Target, the Sm-like protein LSm3 from Jimgerdemannia flammicorona: MSDVVPAPTTAVPAPAPETNAVEEPLDLVRLSLDERIYVKLRGDRELRGKLHAYDGHLNMVLGDVEETITVVDINEETYEEVIRTVKRNSEMLFVRGDGVILVSPPSRA

Starting minibinder, 87 residues: SEEPFKKLFELIANDPYLPEVFVLDRPPGDAEDRREDLIIILDMLIESHPDDEELVEELRRLKDELINGKDIREVIKEAIEVLERYR

In silico complex, binder last:
């Protein structure tokens, strides 16, 4: 993979592959600049925060972030799954793009 | 705007537990992963201020220091000082 994706500087980008509208995560991120965004990450982690900056690799800087982490535990006595959530708040957070599964507007459930 | 980046650097510099949150796809505590993250952050900041040649020159110097192995916390403090001078 190249070290640089020239999406912000490309004068005439190559046509996107002919796929559905969901193949354009950078378009949604661009439209979400300075707005709140939902980011689903690997590891059952979700973020809601204000998008301050991004690049062509989906690296992002988010502000006023609420992170939700879903953890599945097994009750050792009953062998039942126990699902719980852990919430973290961060004033500012850097997100690596290689951990991003999905981006969307935060009101979309 | 460079203000979110300054805040990010300040959080990293002042809270030893904060690095565990800023690398979301890797186990916490890998200092070399933080170095790569900081280089990316500096590049993002440079790209957002292309017309500010003095700031860009300073940020490139900091990037070179990270690449050359300078202590991450020292570079973070320098980054905060640079950003304070331009805002």

The site covered target strand residues including H52 to D55, N59, V61 and M92 to V95, the loop residues R42, E91 and R96, and helical D98 and G99. The binder met it with helix 1, helix 2 and the loop between them. All structures and binding effects here were computed, not measured. Edited residues are the binder's, and their partners are the target's unless noted. Each mutant was made from the reference, the best design so far.

## Mutant 1

The edits were V21W, D37Y and I40M. Loop residue V21 had touched L93. In helix 2, D37 had contacted F94 and salt-bridged R96, and I40 had packed against N59, F94 and R96.

This mutant was predicted to bind far worse. W21 still met L93, but Y37 kept only R96, without the salt bridge, and M40 only F94. A looser hold around F94 and R96 may explain it.

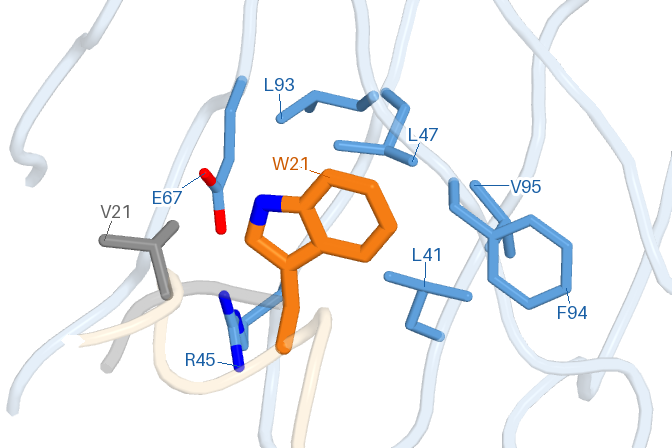
V21W near target L93 and V95, old binder overlaid on the new pose; close-ups show old side chains gray, new ones orange and target residues blue. Here and below, any dashes link polar atoms that lie close in one sampled model; the text counts only contacts that most of the models share.

## Mutant 2

L8F, I40M and M44K came together. L8 in helix 1 had rested against V61, M92, L93 and F94, I40 against N59, F94 and R96, and M44 in helix 2 against A53 to D55, N59 and M60.

Computed binding dropped sharply, and no reliable pose emerged. The larger ring may have crowded the interface, or the lysine may have been costly to bury.

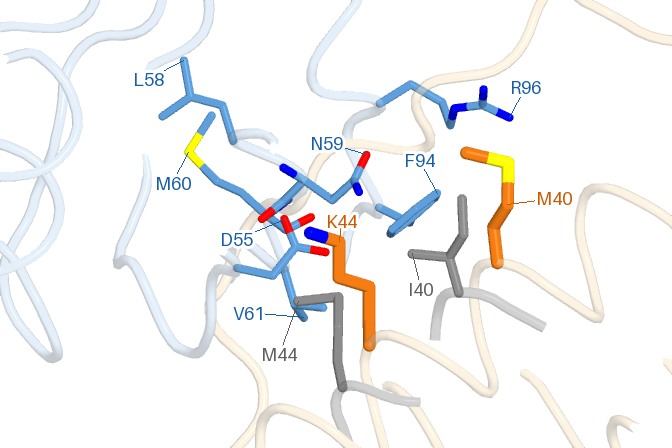
M44K and I40M overlaid on the reference pose, near target N59, V61 and F94.

## Mutant 3

Next were F5Y, F22L and I41T. F5 in helix 1 had covered A53 and V61, while loop residue F22 and helix 2's I41 had both touched F94.

The mutant scored far below the reference in the prediction, with its placement uncertain. Added hydroxyls and a lost ring plausibly weakened the nonpolar packing.

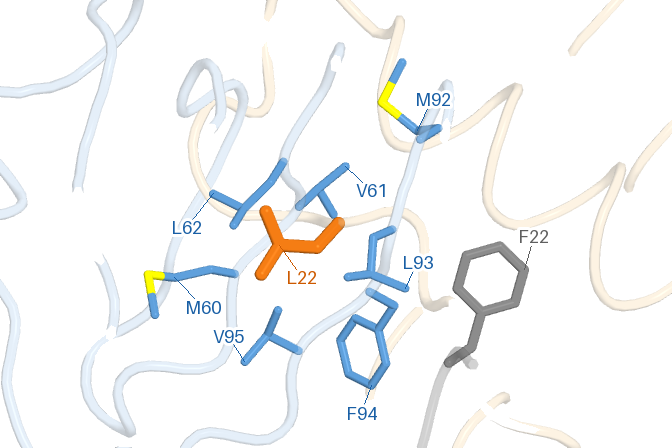
F22L overlaid on the reference pose, near target L93 and F94.

## Mutant 4

This one combined L24I, D25E and D37P. In the loop, L24 had packed against L41 and V95, and D25 had sat near the similarly charged D98. D37 had engaged F94 and R96.

The predicted effect was strongly negative, leaving no dependable pose. Proline lacks the backbone NH a helix needs, so P37 is a reasonable suspect.

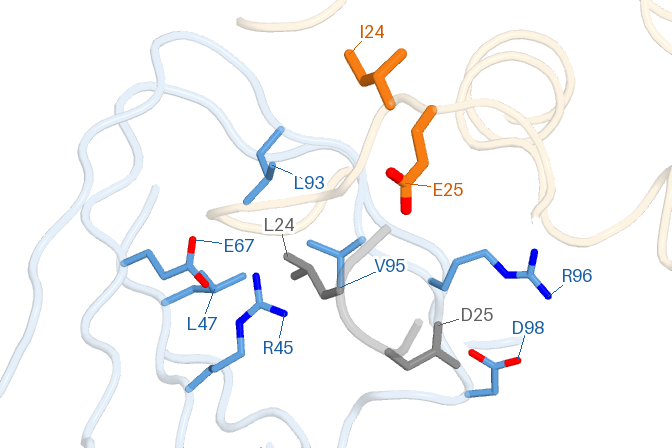
L24I and D25E overlaid on the reference pose, near target V95, R96 and D98.

## Mutant 5

The changes were K7S, R26L and D37E. Helix 1's K7 had salt-bridged E91 and touched M92, loop residue R26 had faced the positive R96, and D37 had paired with R96.

It came out far behind in the prediction. The binder sat differently, and none of the new residues held a stable contact. Losing the salt bridges may have released the original pose.

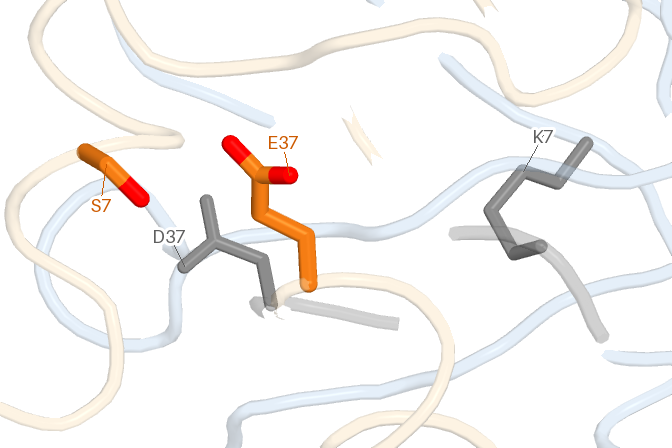
D37E and K7S, old binder overlaid on the new pose, with no target residue close enough to draw.

## Mutant 6

R26I, E36D and M44Q were tried together. R26 had been near R96, helix 2's E36 had salt-bridged it, and M44 had lain across the A53 and N59 region.

Predicted binding was much worse, and the complex could not be placed reliably. As with K44, a polar group at this packing position may have been unwelcome.

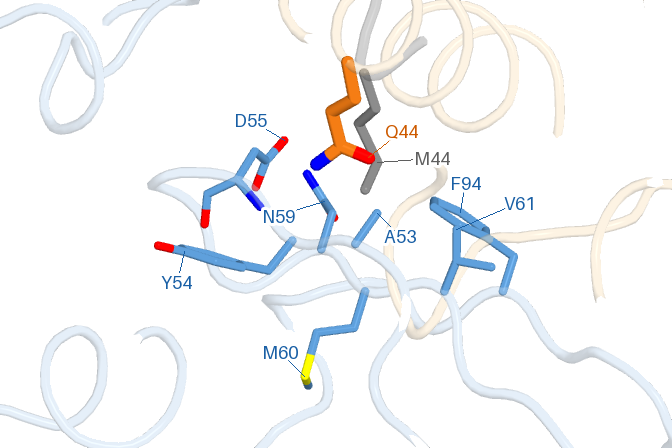
M44Q overlaid on the reference pose, near target A53, Y54 and N59.

## Mutant 7

The edits were F5H, F22S and L24N. F5 had contacted A53 and V61, F22 had met F94, and L24 had reached L41 and V95.

Computed binding fell a long way. The pose shifted, H5 had no lasting partner, S22 only grazed L93 and F94, and binder L11 left M92. N24 hydrogen-bonded to the R96 backbone, apparently too little to offset the lost hydrophobic packing.

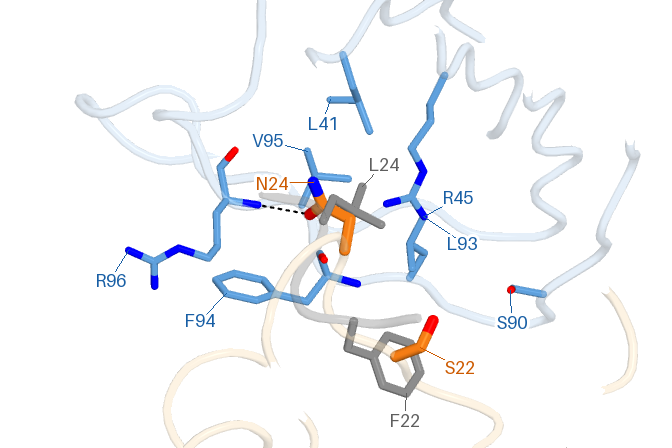
L24N and F22S near target L93, F94 and R96.

## Mutant 8

This mutant carried P4V, E36D and I41V. P4 in helix 1 had touched H52 and M92, E36 had paired with R96, and I41 had packed against F94.

It was predicted to bind worse. Both valines kept their partners and binder V21 gained a backbone hydrogen bond to F94, but D36 hardly reached R96. The shorter side chains may have fitted less snugly.

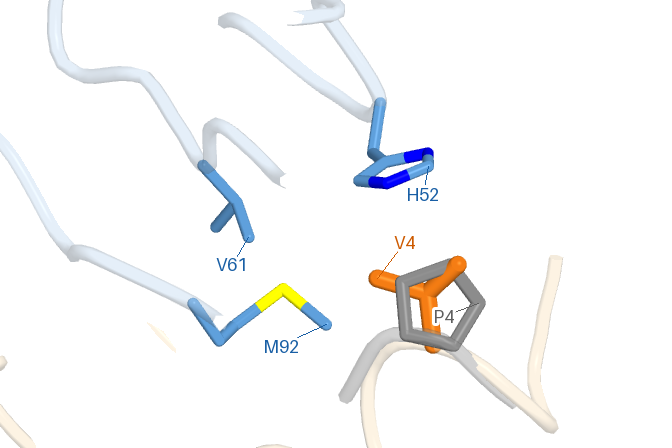
P4V near target H52, V61 and M92.

## Mutant 9

Here the edits were L24T, D37S and K70A. L24 had leaned on L41 and V95, D37 had engaged F94 and R96, and loop residue K70 had no regular target contact.

The mutant came out ahead in the prediction and became the reference, carrying all three edits forward. T24 packed against R96, and S37 hydrogen-bonded to it while still touching F94. Binder V21 and V23 gained backbone hydrogen bonds to F94 and R96 respectively, and V23 packed against V95. The smaller side chains may have let the loop settle along the target strand.

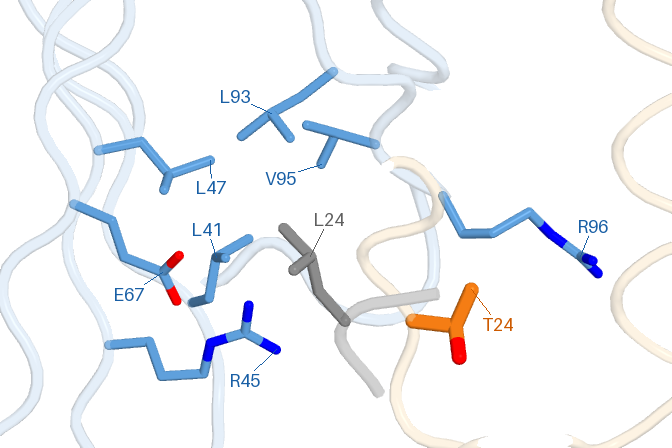
L24T near target L41, V95 and R96.

## Mutant 10

L8R, L11I and F22H followed. L8 had packed against V61 and M92 to F94, its helix neighbor L11 against M92, and F22 against F94.

The prediction put it far below the reference, without a trustworthy pose. Pushing arginine into a hydrophobic patch was a likely cost.

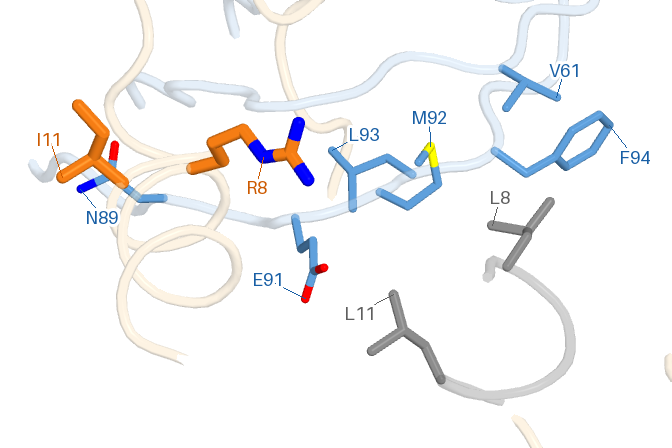
L8R and L11I overlaid on the reference pose, near target V61, M92 and F94.

## Mutant 11

E20D, T24L and D25P were all in the loop. E20 had salt-bridged R88, T24 had touched R96, and D25 had paired with R42 while sitting near D98.

Computed binding went down steeply. D20 now bonded to R96, L24 to M92, and P25 just brushed E91. Backbone bonding to F94 passed from binder V21 and V23 to F22, and binder L8 lost V61. The loop appeared to have realigned less favorably along the strand.

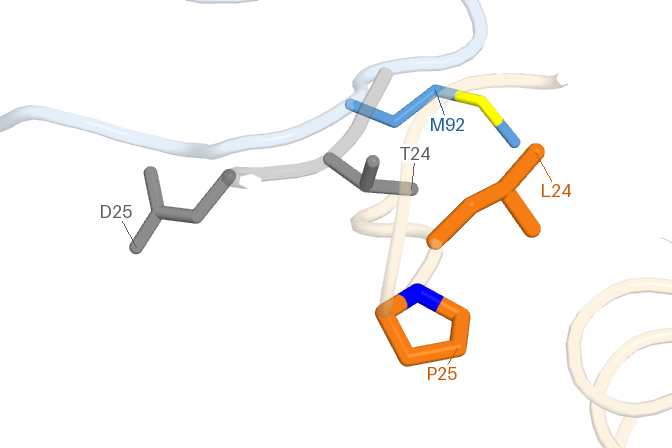
T24L and D25P near target M92, old binder overlaid on the new pose.

## Mutant 12

The edits were L8I, L11F and D25E. L8 had spanned V61 and M92 to F94, L11 had met M92, and D25 had salt-bridged R42.

The predicted effect was negative. I8 kept only V61 and M92, F11 skimmed E91 and M92, and E25 touched R42, D98 and G99 without a salt bridge. Leucine's shape seemed to suit helix 1 better.

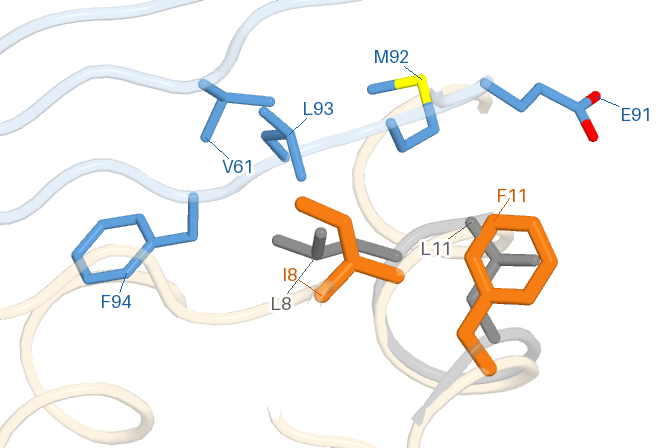
L8I and L11F near target V61, E91 and M92.

## Mutant 13

P4K, S37W and M44K were combined. P4 had contacted H52 and M92, S37 had met F94 and R96, and M44 had covered A53, Y54 and N59 to V61.

This was predicted to bind much worse, with no convincing pose. Tryptophan may not have fitted serine's space, and lysine again replaced a packing methionine.

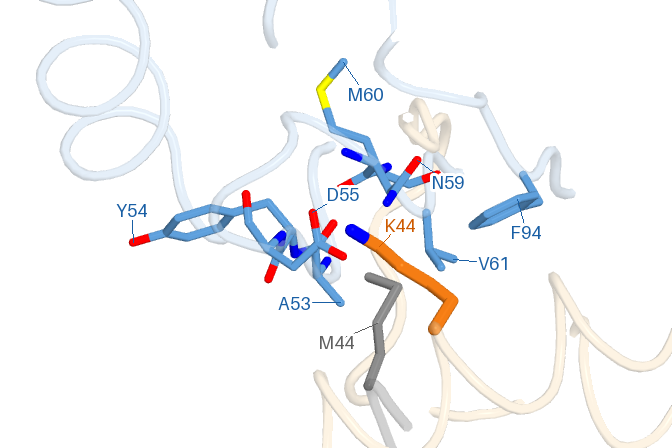
M44K overlaid on the reference pose, near target A53, N59 and V61.

## Mutant 14

The changes were D25P, E36R and L38T. D25 had paired with R42 but lain near the negative D98, E36 had salt-bridged R96, and helix 2's L38 had no consistent target contact.

Computed binding went up, and this became the reference with all three edits. P25 packed against D98 and G99, R36 against R96, and binder R26 gained a salt bridge to D98. T38 stayed out of contact. Removing an acid near D98 may have helped, though D25P also appeared in mutant 11 and cannot be credited alone.

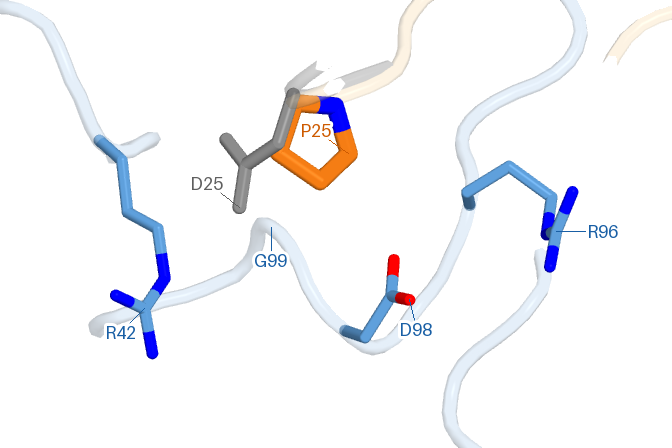
D25P near target R42, D98 and G99.

## Mutant 15

This mutant had L18P, V23A and S37D. Loop residue L18 had no stable partner. V23 had packed against L93 and V95 with backbone bonds to F94 and R96, and S37 had touched F94 and hydrogen-bonded to R96.

It fell behind in the prediction. P18 stayed out of contact, and A23 kept its packing partners but lost the R96 bond. D37 salt-bridged R96 while binder D33 stopped doing so, suggesting a trade with little gain.

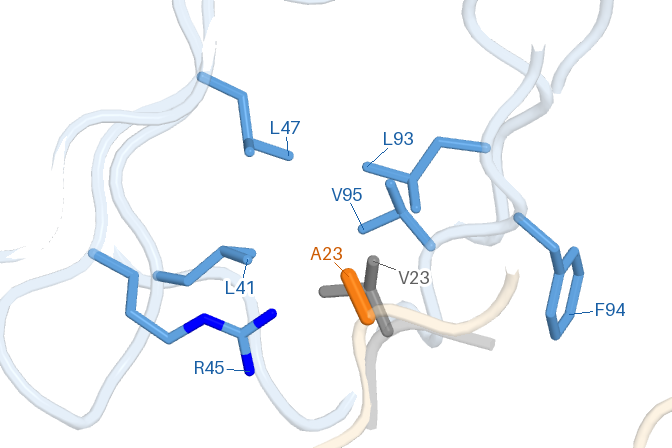
V23A near target L93, F94 and V95.

## Mutant 16

The edits were R26K, D33F and I41M. R26 had salt-bridged D98, helix 2's D33 had salt-bridged R96, and I41 had touched F94.

Predicted binding went down. K26 had no steady partner, F33 only packed against R96, and M41 kept F94. Binder M44 gained D55, but V23 lost its R96 bond and P25 left D98. The missing charge pairs probably loosened the loop.

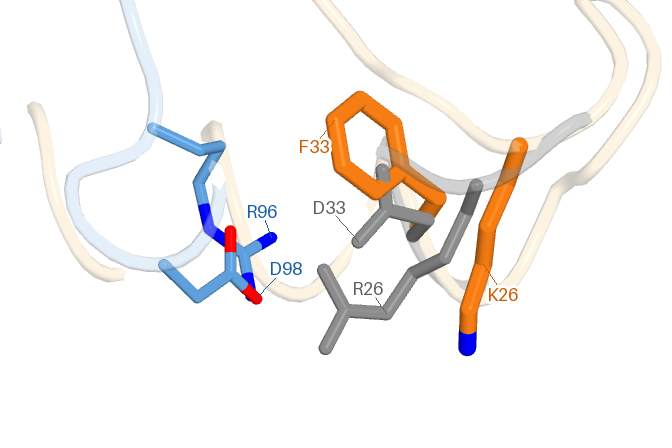
R26K and D33F near target R96 and D98.

## Mutant 17

E20K, S37G and I40V came together. E20 had paired with R88, S37 had engaged F94 and R96, and I40 had met N59, F94 and R96.

The predicted effect was large and negative. K20 only grazed L93, G37 scarcely touched F94, and V40 lost R96. The charge reversal, thinner packing and glycine's poor helix propensity could all have contributed.

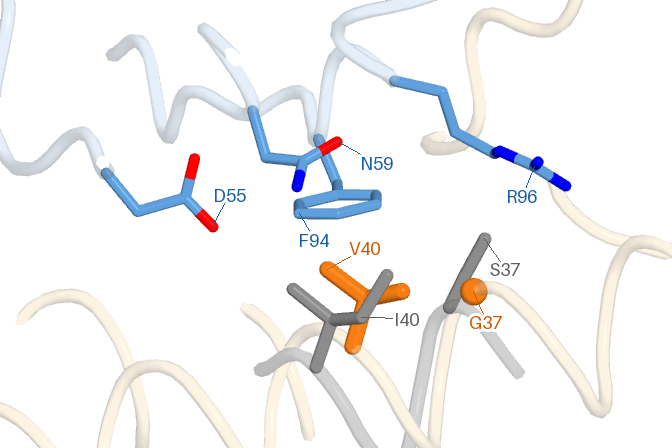
I40V and S37G near target N59, F94 and R96.

## What the target wants

The best design was mutant 14, predicted to bind far better than the start, with a confidently modelled interface: SEEPFKKLFELIANDPYLPEVFVTPRPPGDAEDRRRSTIIILDMLIESHPDDEELVEELRRLKDELINGADIREVIKEAIEVLERYR

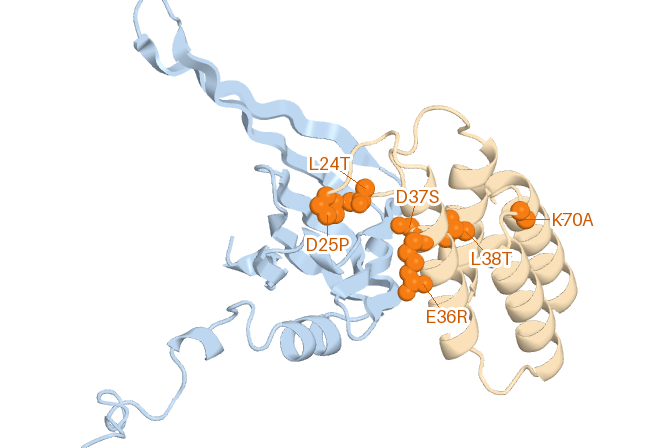
The final complex, target pale blue and binder pale orange, with side chains that differ from the start as orange spheres.

It carried L24T, D25P, E36R, D37S, L38T and K70A. Edits always came in groups, so individual preferences are inferences.

The predictions favor nonpolar packing over target A53, V61, M92 and F94, supplied by binder P4, F5, L8, L11, I40, I41 and M44. They favor a loop lying along target L93 to R96, with V21 and V23 making backbone hydrogen bonds, followed by compact T24 and P25. Around this core, they favor binder K7 paired with target E91, E20 with R88, R26 with D98, and D33 with R96, alongside a small hydrogen-bonding serine at 37.

The predictions argue against charged or polar residues at binder positions 8 and 44, against rings, proline or glycine at 37, and against shortening the side chains at 40 and 41. An extra bond alone was no guarantee of better computed binding when packing or loop alignment suffered.